Side-chain recognition of ribosomal protein uL6 by a nanobody

The target is uL6, a protein of the bacterial large ribosomal subunit: MSRIGKKPITIPTGVEVTITGHSVAIKGPKGTLRREFPAEVKIAKEKDHLVCSIPPESDKAVRAKFGLVRSLLNNMVIGVTKGFTRELEVVGLGYKVKAEGPKVTFNIGYSHPVVFEPPKEVSLKVEPGAKQPGGLDVAARVIVTGIDKQMVGQVAADIRAIKPPCHYKGTGIRYAGEQVRIKEGKKLAA

The starting nanobody is: QVQLQESGGGLVQAGGSLRLSCAASGSISSFRRMGWYRQAPGKQRELVAHSKFPGILKYADSVKGRFTISRDNAKNTVYLQMNSLKPEDTAVYYCNAATYPTGGRSKDYWGQGTQVTVSS

Co-folded model of the target and the binder:
Amino acid sequence: MSRIGKKPITIPTGVEVTITGHSVAIKGPKGTLRREFPAEVKIAKEKDHLVCSIPPESDKAVRAKFGLVRSLLNNMVIGVTKGFTRELEVVGLGYKVKAEGPKVTFNIGYSHPVVFEPPKEVSLKVEPGAKQPGGLDVAARVIVTGIDKQMVGQVAADIRAIKPPCHYKGTGIRYAGEQVRIKEGKKLAA
Amino acid sequence: QVQLQESGGGLVQAGGSLRLSCAASGSISSFRRMGWYRQAPGKQRELVAHSKFPGILKYADSVKGRFTISRDNAKNTVYLQMNSLKPEDTAVYYCNAATYPTGGRSKDYWGQGTQVTVSS
């Protein structure tokens, strides 16, 4: 009901959509994604668009599923065409990050290096850090890329969890643009 | 389809050691987390140890210092070295592995379990 009138999802050139029951496969230049969807939401292919519909007198729960299904389908189309990227910043004096094939090695103040190996569907790149006015410098950036938005998100979250930002020093691994609050009574060390 | 196969269980005297292993088979490139749970008769299944990438380890308090979990990602295998075994460690030990989300779904897999019996 609140989603009635939402625009269809455009199927770009080079994208092929296959609907089998409640399963949707979307194939594009970057790969193929498959997902099962709730039965309450009808998904149809109309010429060059994907259209979602629900019964006119659907309850609140079904209407929420309607919006979710459209969002997930749109993300699948974006994923197989453009892909998804999440950027992490490694912040700390003397911290080092290097790529070794598909793996990334973090030397970030632990007694031993930490090696992260992503699932094959996700790639990692390590890029140089940057100076930051008024704050700690970024020692390195880790770029997480893949076609499955949730998988990219989970991999990025797992990398951040290796050393979450310290609320006193501000060091650790954070998302690009993440605001790390520094608690009163502590000063950042140079 | 993923299957987990435990091995290395058995009967051992108190103070002894056992090494459990669990190999994953199937078409999965990597697991996000692998670990061990155990269930003694009349008790609920409890976490013993898990290894979450990258080398983040968690142990139950009752086994800390005595058990060591390790993981071979190339073989999709997780190990549990159990030292200084006590009768209280007697249980069925289950291997557990969790995947990254694919198509919005993360999956947990469980082995059939291996019996560990520690006699006094």

Both chains are numbered sequentially, without an antibody numbering scheme. All structures and outcomes here are computed predictions, not measurements.

In CDR1, the binder's Ser29 meets target Lys120, while Arg32 lies against Gln154 and forms a salt bridge with Asp158. In CDR2, Phe53 rests on the target's strand residue Phe116. In CDR3, Tyr100 and Pro101 cover the target helix bearing Gln150, Met151, Gln154 and Val155, and the backbones of Gly103 and Gly104 hydrogen-bond to target Arg35, Asp148 and Gln150. Each variant is made from the best design so far, the incumbent, and compared with it.

1. Pro54Ala and Gly55Leu alter CDR2, where the proline grazes target Val114 and Val115 and the glycine has no lasting partner. Think of the pair as a predicted upgrade to binding; it becomes the incumbent. Ala54 makes no consistent contact, but Leu55 reaches target Val114 and Ile162, and binder Ile56 meets Ala161. Added nonpolar burial probably outweighs the loss of Gly104's hydrogen bond.

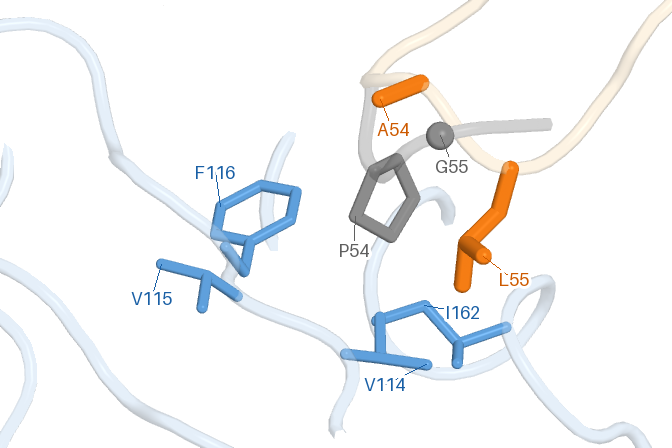
Pro54Ala and Gly55Leu near Val114, Val115 and Ile162, with old side chains gray, new ones orange and target residues blue. Here and below, any dashes link polar atoms that lie close in one sampled model; the description keeps to bonds found in a majority of the models.

2. Gly103Leu and Arg105Leu replace a glycine whose backbone bonds to target Asp148 and an arginine without a regular partner. Together they appear to favor binding in the model, and both are kept. Leu103 nestles among target Leu33, Arg35, Met76 and Asp148, with backbone bonds to Arg35 and Asp148, while Leu105 lies along Arg35. Filling this pocket plausibly helps, as may removing a positive charge near Arg35.

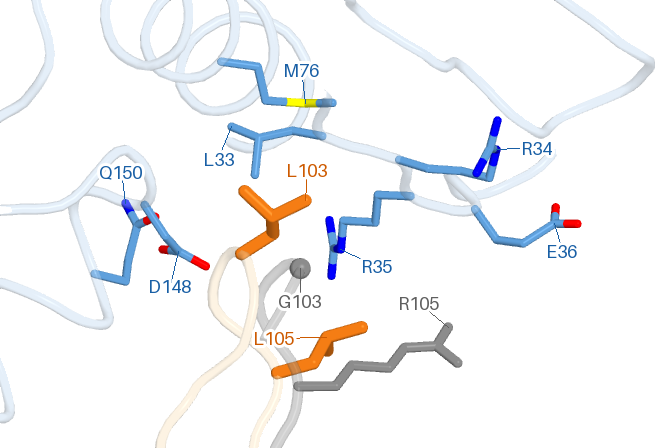
Gly103Leu and Arg105Leu beside target Leu33, Arg35, Met76 and Asp148.

3. Leu103Ser and Leu105Tyr exchange the pocket leucine and its neighbor on target Arg35. Predicted binding trails that of the incumbent, which stays. Ser103 keeps the backbone bonds and adds a bond to the backbone of target Arg34, but leaves Leu33 and Met76; Tyr105 only brushes Arg35 and Gln150. Polar bonding seems a poor trade for nonpolar contact here.

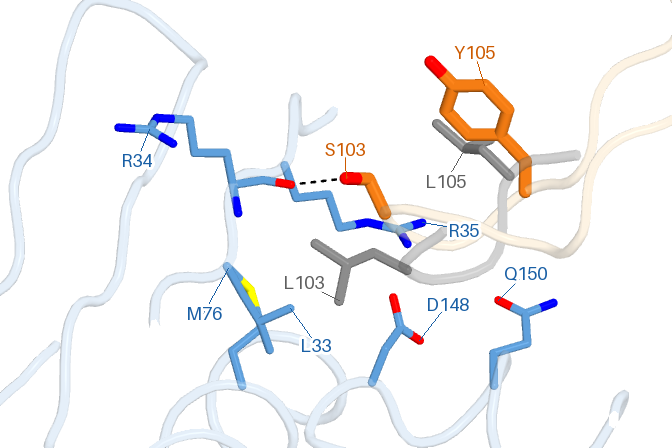
Leu103Ser and Leu105Tyr with target Leu33, Arg34, Arg35 and Met76.

4. Lys52Ile, Phe53Asn and Ile56Pro rework CDR2. The lysine has no stable partner, the phenylalanine touches target Phe116 and Asp158, and the isoleucine skims Ala161. With these substitutions, the binder is predicted to grip better, and all three carry forward. Asn53 retains Phe116 and bonds to the backbone of target Glu117, while Ile52 and Pro56 make only light contact. Binder Ala54 now meets Phe116, and Leu55 meets Asp158 and Ala161, suggesting a better-seated loop that no single substitution can claim.

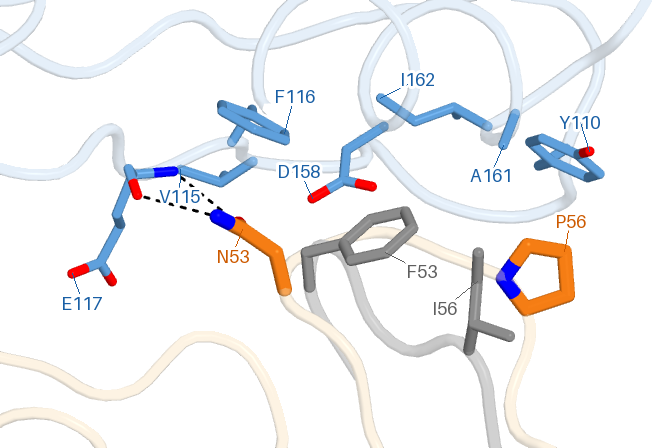
Phe53Asn and Ile56Pro near target Phe116, Glu117 and Ala161.

5. Leu55Val and Leu105Asn replace leucines lying on target Asp158 and Ala161, and on Arg35, respectively. Carrying both, the binder is expected to bind like the incumbent, which remains. Val55 keeps the same partners and Asn105 hydrogen-bonds to Arg35, so neither site seems to require leucine.

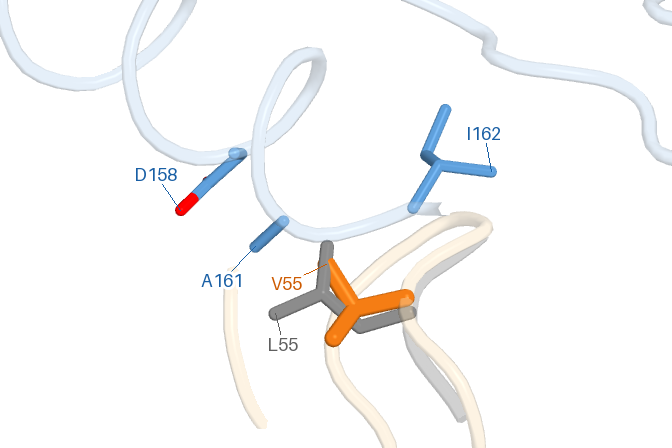
Leu55Val beside target Asp158, Ala161 and Ile162.

6. Thr102Val and Leu103Tyr change a threonine grazing target Asp148 and Met151, along with the pocket leucine. Predicted affinity is compromised, and neither is kept. Val102 sits much as threonine does, while Tyr103 retains the backbone bonds but loses target Met76. The larger, polar-tipped ring may fit less well.

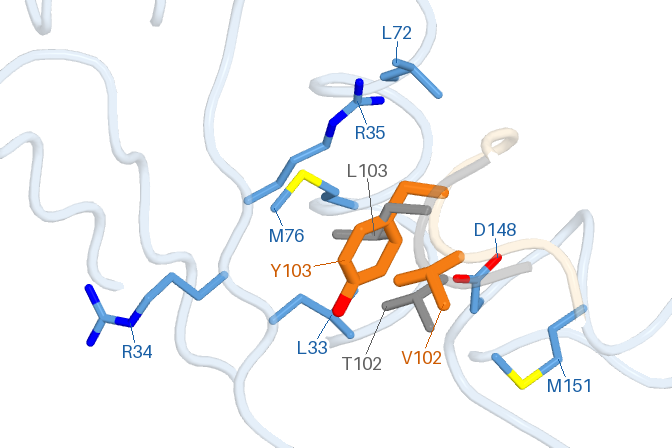
Thr102Val and Leu103Tyr with target Leu33, Met76, Asp148 and Met151.

7. Ser29Gly, Arg32Asp and Leu105Phe replace the partners of target Lys120, of Gln154 and Asp158, and of Arg35. Think of the set as a large predicted downgrade, leaving the incumbent in place. Gly29 loses its contact, Phe105 scarcely reaches Arg35, and Asp32 puts a negative charge beside target Asp158. Turning a salt bridge into repulsion is the likeliest cause.

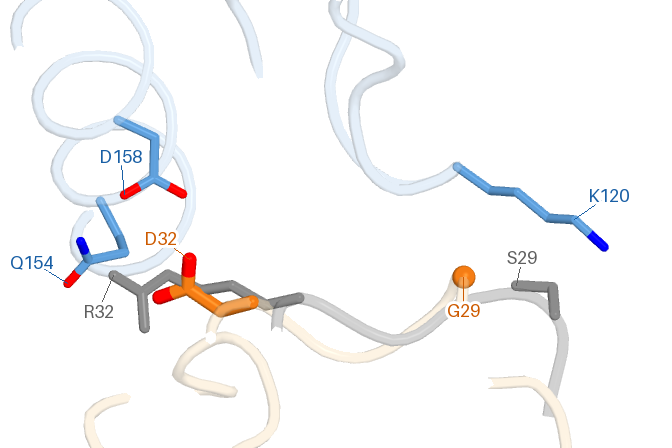
Ser29Gly and Arg32Asp facing target Lys120, Gln154 and Asp158.

8. Ser29Asn, Ala54Pro and Leu105Thr alter residues touching target Lys120, Phe116 and Ile162, and Arg35, respectively. Taken together, they appear to disfavor binding in the model and are dropped. Asn29 keeps its partner and Pro54 adds target Val115, but Thr105 largely leaves Arg35, and binder Leu55 loses Asp158 and Ala161. Proline's restricted backbone may unsettle CDR2.

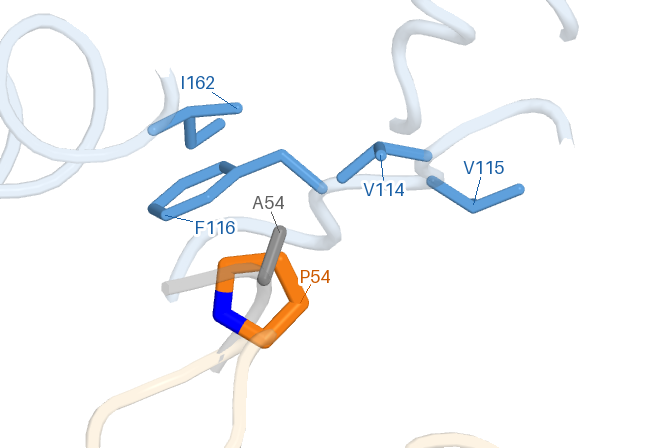
Ala54Pro beside target Val115, Phe116 and Ile162.

9. Asn53Gly and Pro101Ala remove the side chain engaging target Phe116 and Glu117 and the ring resting on Gln150 and Gln154. Predicted binding falls far behind the incumbent's. Gly53 loses both partners, and Leu55 shifts toward target Ile162. Ala101 keeps Gln150 and forms a backbone bond to Gln154. Lost contacts and two more flexible loops could both contribute.

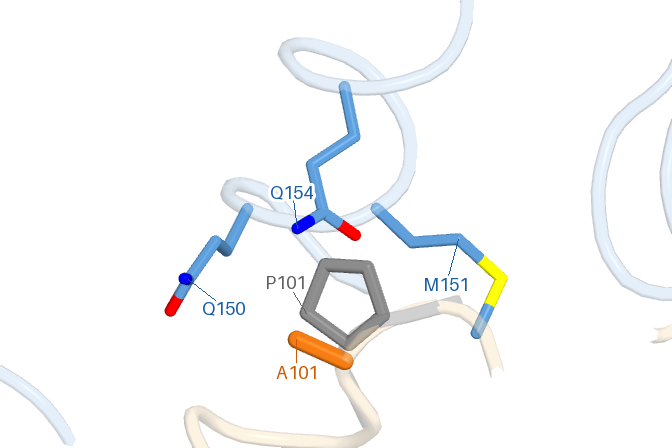
Pro101Ala against target Gln150, Met151 and Gln154.

10. Asn53Ile, Ala54Met and Pro101Leu put larger nonpolar groups at positions touching target Phe116, Glu117, Ile162, Gln150 and Gln154. The modelled grip is much worse, and the incumbent stands. Ile53 cannot make asparagine's side-chain hydrogen bond, and both it and Met54 leave Phe116. Leu101 keeps its partners, so the damage may lie mainly in CDR2.

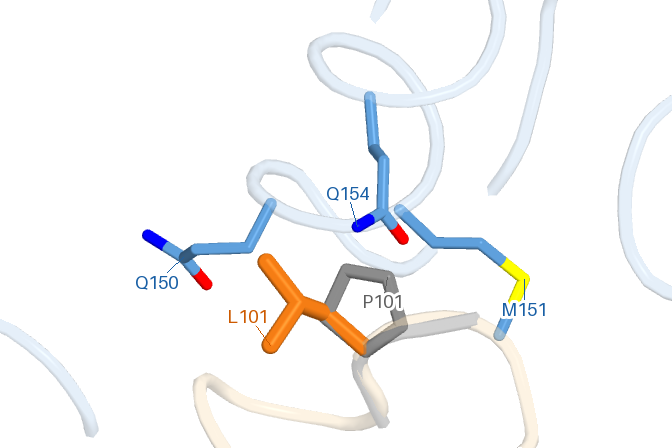
Pro101Leu against target Gln150, Met151 and Gln154.

11. Tyr100Phe and Leu103Phe change the tyrosine covering target Pro119, Met151, Gln154 and Val155, and the pocket leucine. This variant is predicted to bind far worse and is set aside. Phe103 keeps all of leucine's partners, but Phe100 loses Gln154, and binder Ala54 and Leu55 give up contacts. These shifts only partly explain so large a drop.

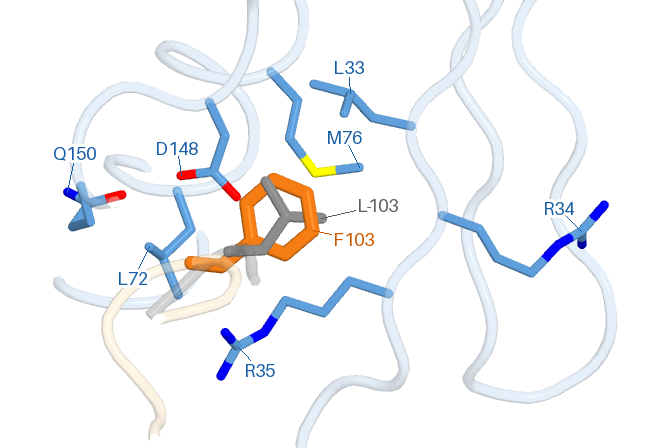
Leu103Phe among target Leu33, Arg35, Met76 and Asp148.

12. Thr102Ile and Leu105Glu replace residues that skim target Asp148 and Met151 and lie along Arg35, respectively. Predicted affinity is essentially unaltered, so the incumbent remains. Ile102 stays peripheral, and Glu105 forms a salt bridge with Arg35. The cost of stripping water from the charges may offset their attraction.

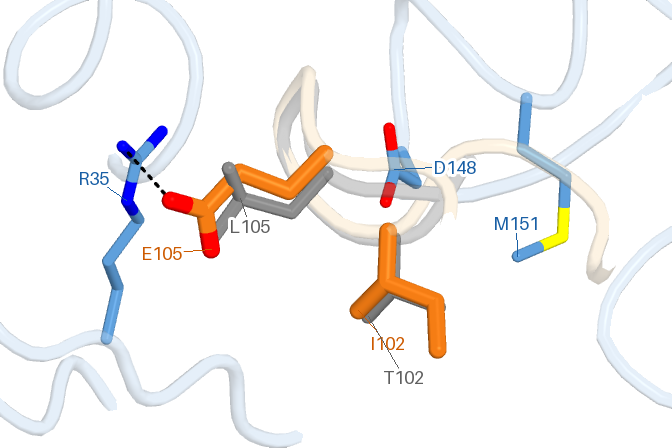
Thr102Ile and Leu105Glu near target Arg35, Asp148 and Met151.

13. Asn53Phe and Leu103Gly restore starting residues in place of the asparagine bonded to target Glu117 and the pocket leucine. Think of the reversion as a large predicted downgrade; it is not kept. Phe53 touches Phe116 without the hydrogen bond, and Gly103 retains only its backbone bond to Asp148. Both losses probably matter.

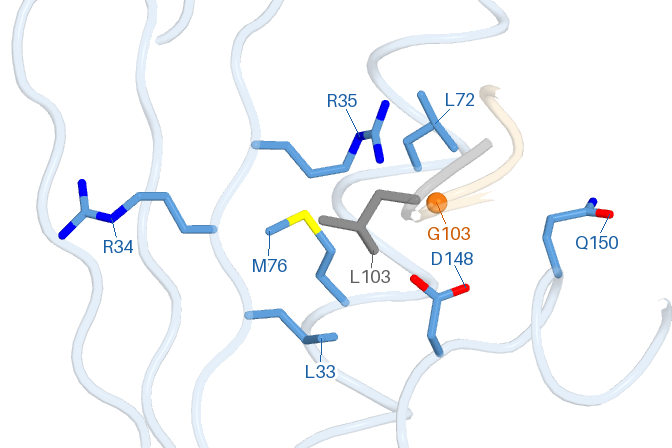
Leu103Gly with target Leu33, Arg35, Met76 and Asp148.

14. Arg32Leu and Gly104Glu replace the arginine paired with target Asp158 and a glycine just reaching Gln150. The pair appears to disfavor binding strongly in the model and is discarded. The binder cannot be placed reliably, so its new contacts are unknown. Leucine cannot form the salt bridge, and glutamate might strain CDR3.

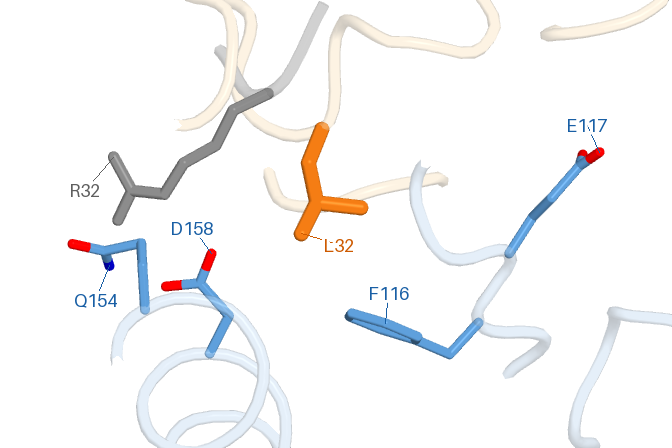
Arg32Leu with target Gln154 and Asp158.

15. Pro56Leu, Pro101Ala and Leu103Gly replace a proline skimming target Tyr110, Ala161 and Ile162, the proline on Gln150 and Gln154, and the pocket leucine. Predicted binding lags far behind the incumbent's. Leu56 settles on target Asp158, Ala161 and Ile162 as its neighbors rearrange, but Ala101 and Gly103 offer only backbone bonds. These apparently cannot replace side-chain packing.

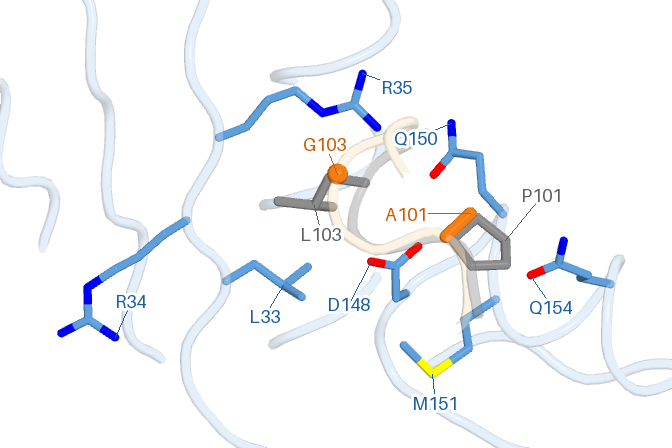
Pro101Ala and Leu103Gly with target Leu33, Arg35, Asp148 and Gln154.

16. Ala54Pro and Leu103Tyr change the alanine on target Phe116 and Ile162, and the pocket leucine. With both, the binder is expected to grip worse, and the incumbent holds. Pro54 keeps its partners, but Tyr103 lies against target Leu33 and Arg34, without Met76 or the backbone bonds. As in variant 6, tyrosine seems ill matched to the pocket.

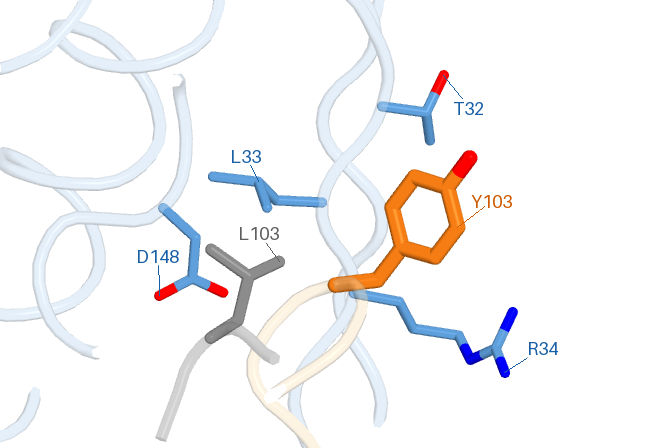
Leu103Tyr near target Leu33, Arg34 and Asp148, with the old binder overlaid on the new pose.

17. Arg32Ala and Tyr100Phe remove the arginine bridging to target Asp158 and the hydroxyl of the ring covering Pro119, Met151, Gln154 and Val155. Carrying both, the binder is predicted to bind far worse, and neither is kept. Phe100 holds its partners, but Ala32 hardly reaches the helix, and Ala54 and Leu55 lose contacts. The missing salt bridge is a likely cause, though Tyr100Phe also features in variant 11's decline.

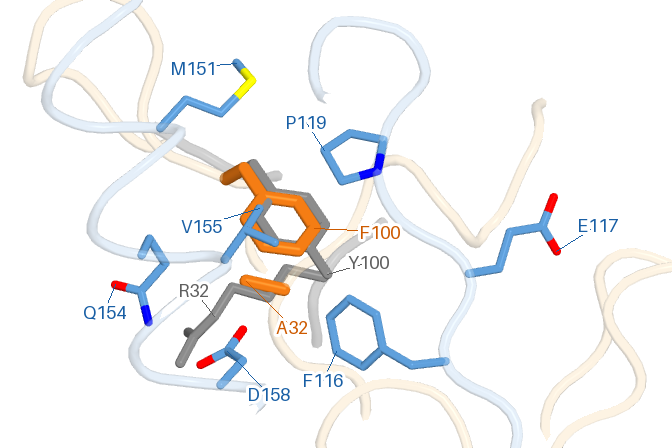
Arg32Ala and Tyr100Phe with target Pro119, Met151, Gln154 and Asp158.

The best design is variant 4, with a confidently modelled interface and predicted binding far better than the start: QVQLQESGGGLVQAGGSLRLSCAASGSISSFRRMGWYRQAPGKQRELVAHSINALPLKYADSVKGRFTISRDNAKNTVYLQMNSLKPEDTAVYYCNAATYPTLGLSKDYWGQGTQVTVSS

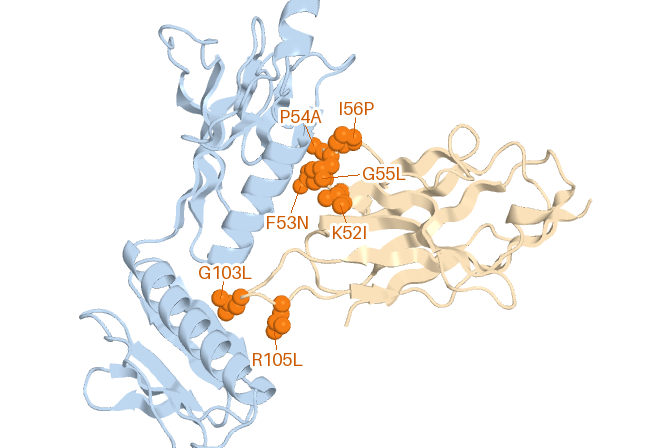
The final complex, with the target pale blue, the binder pale orange and side chains that differ from the start as orange spheres.

Because substitutions always come in groups, preferences at single positions are inferences. The predictions favor a positive charge at binder position 32, opposite target Asp158, and Tyr100 and Pro101 over the helix around Gln154. At 103 they favor leucine, which fills the pocket by target Leu33 and Met76 while its backbone bonds to Arg35 and Asp148. In CDR2 they favor Asn53 bonding to the backbone of target Glu117, a small Ala54 against Phe116, and leucine or valine at 55. Binder Ser29 on Lys120 and framework Asn73, bonded to Glu117, complete the interface.

Positions 102 and 105 look more permissive, accepting isoleucine at the first and asparagine or glutamate at the second. The predictions argue against neutralizing or reversing the charge at 32, giving up Asn53, Tyr100 or Pro101, placing proline or methionine at 54, and either shrinking Leu103 or making it aromatic.